Scientist: The target is regulatory protein RecX from Thermotogales: MRKRRQSKYELQSNRNNLDSFESHNEWEDEKGYQNSKQLNRSSKKRAKSDPLSVALRFIKFRARSQWEVENRLKKEGFSDEVINQTIEKLKESGFIDDEKFAYLYAYDSLVIHYKGPYRIRYELRQLHVDEYVIEDAIKKVLEEVDVQEIIEKLTKGLDEHKKREKLYRHGFGGDW

The starting antibody Fv, numbered sequentially along each chain, is: VH: QVQLQESGPGLVKPSETLSLTCTVSGFSDSNQAVHWVRQAPGKGLEWLGVITYFGLFDYNTPFTSRLTISVDTSKNQFSLKLSSVTAADTAVYYCARITSKPKFHWGQGTLVTVSS VL: EIVLTQSPDFQSVTPKEKVTITCRASQSVFLFLHWYQQKPDQSPKLLIKHTSTSASGIPSRFSGSGSGTDFTLTINSLEAEDAATYYCQQYLLPFFTFGQGTKLEIK

Predicted structure:
Amino acid sequence: MRKRRQSKYELQSNRNNLDSFESHNEWEDEKGYQNSKQLNRSSKKRAKSDPLSVALRFIKFRARSQWEVENRLKKEGFSDEVINQTIEKLKESGFIDDEKFAYLYAYDSLVIHYKGPYRIRYELRQLHVDEYVIEDAIKKVLEEVDVQEIIEKLTKGLDEHKKREKLYRHGFGGDW
Amino acid sequence: QVQLQESGPGLVKPSETLSLTCTVSGFSDSNQAVHWVRQAPGKGLEWLGVITYFGLFDYNTPFTSRLTISVDTSKNQFSLKLSSVTAADTAVYYCARITSKPKFHWGQGTLVTVSS
Amino acid sequence: EIVLTQSPDFQSVTPKEKVTITCRASQSVFLFLHWYQQKPDQSPKLLIKHTSTSASGIPSRFSGSGSGTDFTLTINSLEAEDAATYYCQQYLLPFFTFGQGTKLEIK
């Protein structure tokens, strides 16, 4: 067996976990966007940090996965019990919605960053989204988007060998 | 079936506080976020803010100094108070459930006139 | 804040014509955009959800398209009953905004 370079899916997943998603996405957090709204009543309320207030500030920049909100609350020092209770309240009220998050992630990845389903699936697994939610999101995006047009834009001007190589690197596999 | 009903005075004097209540009844999907939206006569829809039954809230930026949204979970009632009103606050006020999930429910709206 | 700008503000139209209303967002809202129809003295009625999905009971002449920052509501063969004001609304985050509205009148 010849020695292989590391799979570009594995390299891409390792390099573009949450950081890649945030750095290449219109969804990047902006410093000033949320400040005035978070201070709408009193500066004293900021001194009484509670898990719901922390989560709200985090969610207001963009949709977040459940796992991202959990990690944010862990970084703030809340116990697992408090985190679990907070997460359930946010899910019940619709402030956390992994179905919406997975769809947004998949759409942005495909339409903006020209990432194919193999890479999207791998990246969403790194964000701890349920497998059924991932597959449903990819299915919905593929039904709504002209993937052949995206492939044409991505591979414009390439011969067939370079076209196949680029499609593979971007997570489209050999089926396209 | 979920119903939202706004109630409150139809007339408020300038400089006073406008107070409204939204009562939510019927089937609920455990999602108790309520949005307040208003529409001045002949104008467009204006989002005022959101509150959940557990007290998460936020306001549209222009209203942060005058608006208070609250909830009484024992009565399933959401309240809106807008202080220091002027004629510009004359509008139809709606409460609504407008989430990323499937059901959209608007109240009928209640007209509030700010006049001497 | 995500600002939605509709065009045109007002249009006088002839029955059976095709009507196009646009909505532009100040930043991407992906596909998280709704269209409402509001007739005089009524609450807004959901017309198109999630950019392109017709709400229950909406005539097939209404369609939506777009993504990101540019969205279109199309009425393929206008009926007299379609005289109304139309609003786009973003729901990308639970802090909503509405477009300023487009009023359609029948000639």

Colleague: All the structures and binding outcomes here are computer predictions, not measurements.

Scientist: With H: and L: marking the binder's heavy and light chains, and target residues unprefixed, the first step is L:S28I/L:F30Y in CDR-L1. L:S28 has no lasting contact, while L:F30 rests against L104, Y107 and D108. Does the variant gain or lose affinity?

Colleague: It gains a great deal of predicted affinity and becomes the template, the design we build on. The pose shifts, L:I28 meets Y107, and L:Y30 keeps the old contacts while adding Y103 and a hydrogen bond to D108. Extra nonpolar surface and the new hydroxyl may both help.

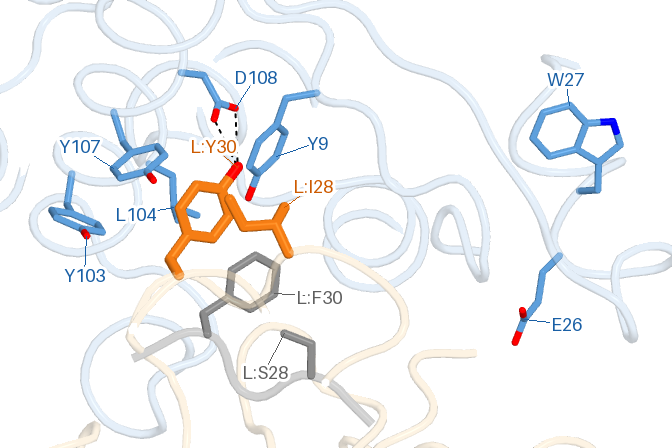
L:S28I/L:F30Y near Y103, L104, Y107 and D108, with old side chains gray, new ones orange and target residues blue. Only one of the repeated predictions is pictured each time, with dashes for its possible hydrogen bonds; some don't hold up in repeat predictions, and the text doesn't count them.

Scientist: L:Q27 in CDR-L1 has no regular partner, and L:F95 in CDR-L3 lies against K60. How does L:Q27E/L:F95D alter recognition?

Colleague: Predicted recognition worsens sharply, so the template stays. In a shifted pose, L:E27 only grazes K8 and L:D95 holds no contact. Aspartate might seem a match for K60, but the ring's packing probably matters more.

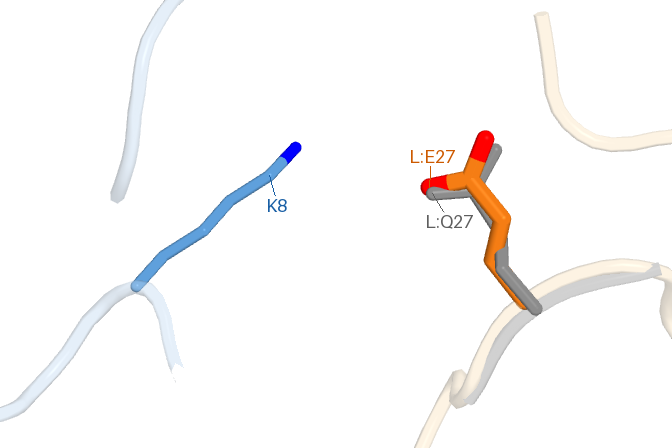
L:Q27E beside K8, with the old binder laid onto the new pose.

Scientist: H:D58 in CDR-H2 forms a salt bridge with K60. Would H:D58V strengthen the grip?

Colleague: No, the modelled grip is far weaker, and the binder cannot be placed reliably. Valine offers lysine neither a charge nor a side-chain hydrogen bond, which likely explains the loss.

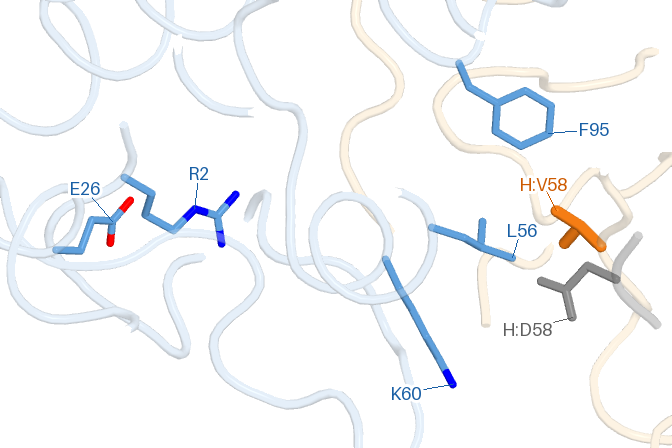
H:D58V with the target's L56, K60 and F95.

Scientist: In CDR-H2, H:F54 sits against L52, K89 and S93, and H:F57 brushes L56. L:Y30 contacts Y103, L104, Y107 and D108. Is H:F54M/H:F57L/L:Y30S predicted to be the better binder?

Colleague: No, it is predicted far worse, with no dependable pose. Removing these rings probably strips packing from separate parts of the interface, and serine may be too short to reach D108. No single substitution can be blamed.

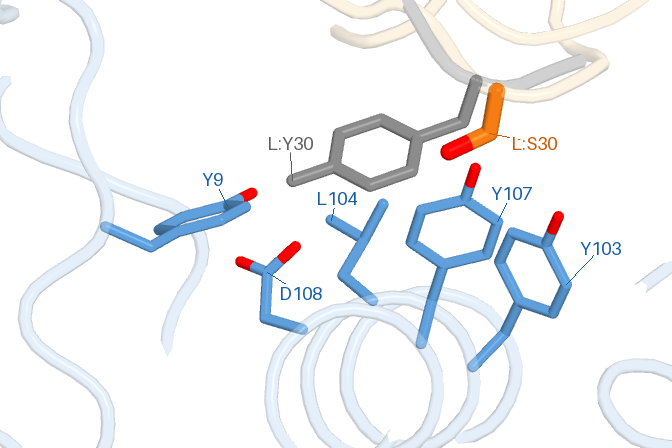
L:Y30S near Y103, L104, Y107 and D108, with the variant laid onto the template's pose.

Scientist: Within CDR-L1, L:Q27 is unengaged, L:I28 touches Y107, and L:Y30 lies along that helix, bonded to D108. Does L:Q27T/L:I28V/L:Y30N raise, lower or preserve binding?

Colleague: It lowers computed binding greatly. The pose moves, bringing L:L31 against Y103. L:T27 stays unengaged, L:V28 still meets Y107, and L:N30 retains Y103, L104 and Y107 but loses D108. The missing hydrogen bond and smaller side chains are plausible causes.

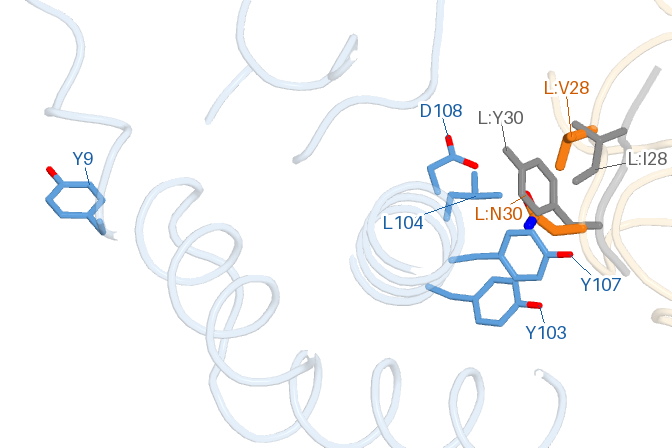
L:I28V/L:Y30N with Y103, L104, Y107 and D108.

Scientist: H:L56 in CDR-H2 nestles among the target's L52, L56 and F95. In CDR-L3, L:L93 skims A63 and K100, and L:P94 has no stable contact. How would you categorise H:L56W/L:L93V/L:P94D?

Colleague: As strongly affinity-reducing in the prediction, with no trustworthy pose. Tryptophan may overfill the hydrophobic patch, and losing proline may loosen CDR-L3, but their effects cannot be separated.

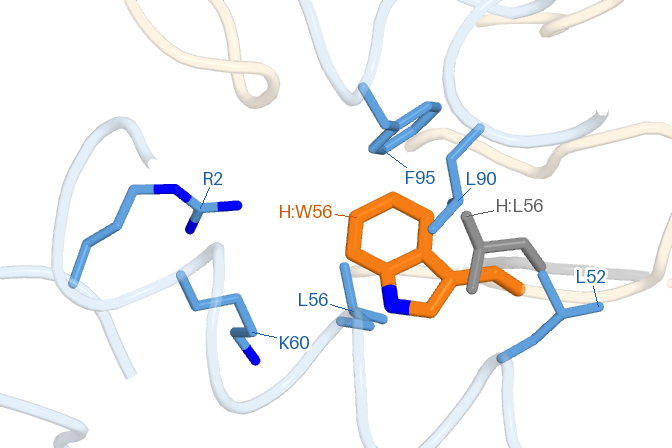
H:L56W near the target's L52, L56 and F95, with the variant laid onto the template's pose.

Scientist: H:S30 in CDR-H1 has no consistent partner, while L:F95 leans on K60. Does H:S30R/L:F95Q gain or lose affinity?

Colleague: It loses much of its predicted affinity, and its placement is uncertain. Glutamine lacks the broad nonpolar face that can lie along a lysine's carbon chain, though the arginine could also contribute.

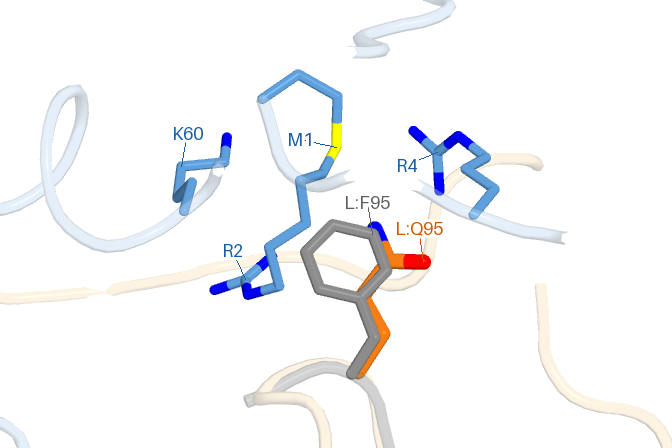
L:F95Q near R2, R4 and K60, with the variant laid onto the template's pose.

Scientist: Neither H:F104 in CDR-H3 nor L:T51 in CDR-L2 steadily touches the target. How does H:F104L/L:T51R alter recognition?

Colleague: Modelled recognition worsens. The pose shifts and L:L31 picks up Y103, but H:L104 remains unengaged and L:R51 only brushes E144. These contacts do not explain the decline.

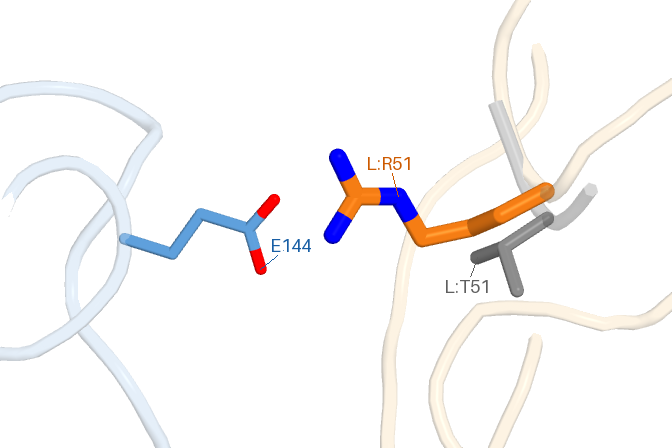
L:T51R beside E144, with the old binder laid onto the new pose.

Scientist: L:L31 in CDR-L1 lightly touches Y103 and E144, as L:L93 does A63 and K100. Would L:L31W/L:L93E tighten the grip?

Colleague: No, the expected grip is much weaker, and no reliable pose emerges. Tryptophan may be too bulky here, or glutamate may be costly to draw out of water. Light contact does not guarantee that a position is free to change.

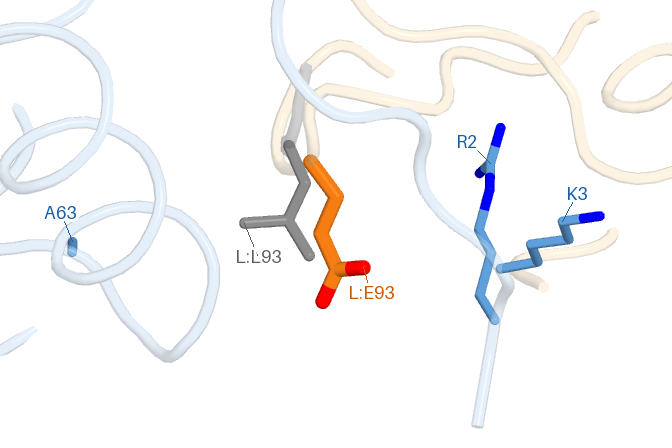
L:L93E with R2, K3 and A63.

Scientist: H:N31 in CDR-H1 hydrogen-bonds to E92, H:D58 pairs with K60, and L:Y30 bonds to D108. Is H:N31Y/H:D58E/L:Y30F predicted to bind better?

Colleague: No, it is predicted much worse and cannot be positioned with confidence. Each substitution could disturb a polar contact: tyrosine replaces a compact amide, glutamate moves the charge outward, and phenylalanine lacks the hydroxyl. Their individual costs are unknown.

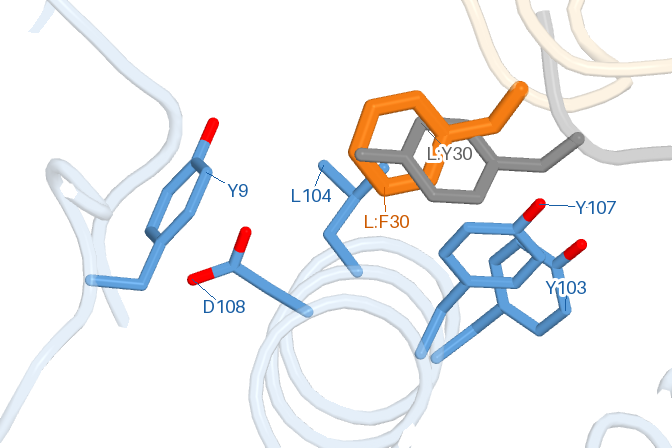
L:Y30F with Y103, L104, Y107 and D108.

Scientist: H:N31F/H:L56H changes the partner of E92 and the leucine lying against the target's L52, L56 and F95. Does it raise, lower or preserve binding?

Colleague: It lowers predicted binding steeply, leaving the pose unresolved. Phenylalanine cannot supply the amide's hydrogen bond, and histidine is probably too polar for the leucine's site. Either or both could be responsible.

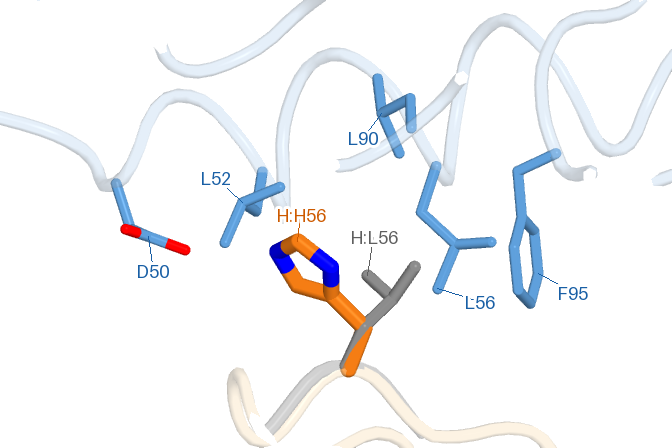
H:L56H near the target's L52, L56 and F95, with the variant laid onto the template's pose.

Scientist: How would you categorise H:D58S, which replaces the aspartate salt-bridged to K60?

Colleague: As affinity-reducing in the model, though less so than valine. In a shifted pose, H:S58 hydrogen-bonds to K60 and H:T52 meets the target's F95. A neutral hydrogen bond seems to replace only part of what the charge pair provides.

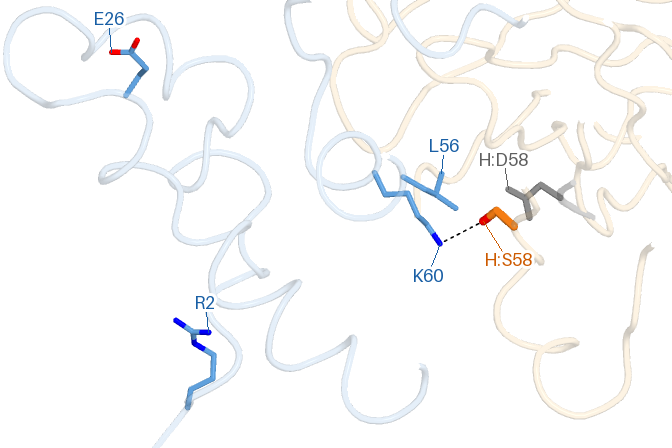
H:D58S with the target's L56 and K60.

Scientist: L:F95Q alone removes the ring resting on K60. Does that gain or lose affinity?

Colleague: Predicted affinity falls heavily, again without a dependable pose. So this substitution is damaging even without H:S30R. Together with the aspartate variant, it suggests that this position needs nonpolar packing.

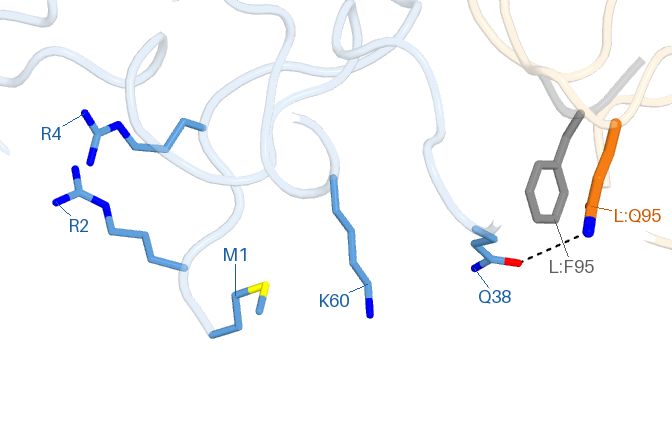
L:F95Q with R2, R4, Q38 and K60.

Scientist: H:S30 and the CDR-H2 residue H:Y53 lack lasting contacts, while L:I28 touches Y107. How does H:S30R/H:Y53W/L:I28Y alter recognition?

Colleague: Predicted recognition improves greatly, and all three substitutions enter the template. The pose adjusts, with L:Y28 lying against R5 and Y107 and hydrogen-bonding to Y107, and L:Y30 also reaching R5. H:R30 and H:W53 find no regular partner. Tyrosine's ring and hydroxyl offer the most visible explanation, but its effect is not isolated.

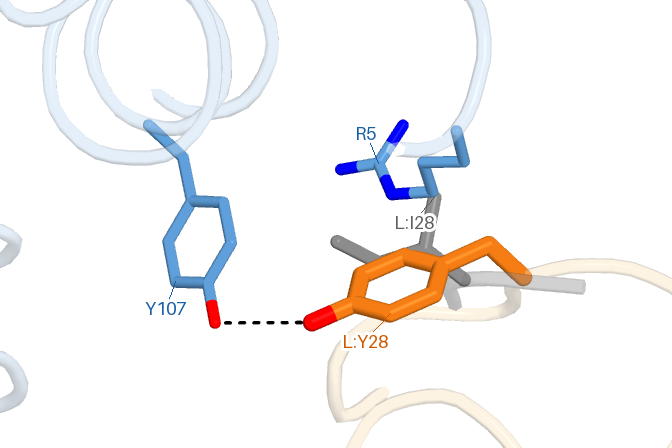
L:I28Y with R5 and Y107.

Scientist: H:Y59 in CDR-H2 and H:K101 in CDR-H3 have no persistent target contacts. Would H:Y59L/H:K101Y strengthen the grip?

Colleague: No, the computed grip weakens greatly, so neither is kept. H:L59 just grazes N40 and H:Y101 finds no partner. The pose shifts, and both L:Y28 and L:Y30 lose R5, so the damage may be indirect, through how the loops sit.

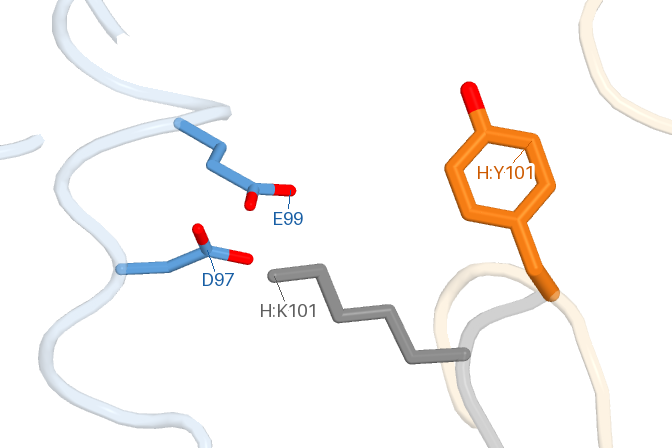
H:K101Y with D97 and E99.

Scientist: L:L31 now rests against E144. Does L:L31K raise, lower or preserve binding?

Colleague: It raises predicted binding and joins the template. L:K31 still lies against E144. Lysine probably keeps the packing through its carbon chain while bringing positive charge near the glutamate, although no salt bridge is modelled.

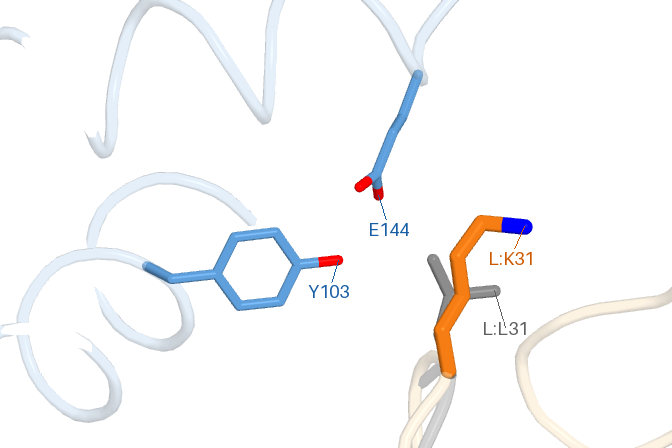
L:L31K with Y103 and E144.

Scientist: Which design is best overall?

Colleague: The one carrying H:S30R/H:Y53W/L:S28Y/L:F30Y/L:L31K, which has a confidently modelled interface and is predicted to bind far better than the start: VH: QVQLQESGPGLVKPSETLSLTCTVSGFSDRNQAVHWVRQAPGKGLEWLGVITWFGLFDYNTPFTSRLTISVDTSKNQFSLKLSSVTAADTAVYYCARITSKPKFHWGQGTLVTVSS VL: EIVLTQSPDFQSVTPKEKVTITCRASQYVYKFLHWYQQKPDQSPKLLIKHTSTSASGIPSRFSGSGSGTDFTLTINSLEAEDAATYYCQQYLLPFFTFGQGTKLEIK

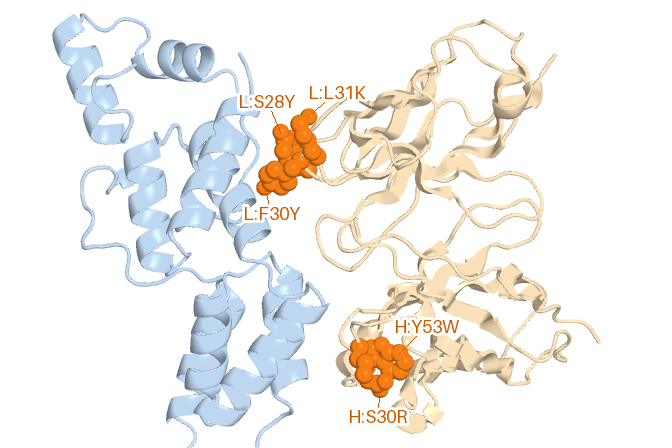
The whole final complex, with the target pale blue, the binder pale orange and side chains that differ from the start as orange spheres.

Scientist: What does this target want from a binder?

Colleague: The predictions favor rings that can also hydrogen-bond along the helix bearing Y103, L104, Y107 and D108, as L:Y28 and L:Y30 do, with lysine at L:31 beside E144. Around K60, they favor both the charge of H:D58 and the nonpolar ring of L:F95, each supported by a lone substitution.

They also favor keeping hydrophobic H:F54 and H:L56 against the patch around L52, and the amide of H:N31 at E92, though that evidence comes from combined substitutions. In the final model, H:K101 forms a salt bridge with E99, L:L93 meets R62 and A63, and L:P94 meets the target's F95. L:F32 covers K100, Y103 and L104, while L:Y91 and L:L92 make backbone hydrogen bonds to K100, but no step tests those three.

The predictions argue against neutralising H:D58, making L:F95 polar or shrinking L:Y30. They also call for caution with residues that seem idle, since changing them can shift the pose and cost contacts elsewhere.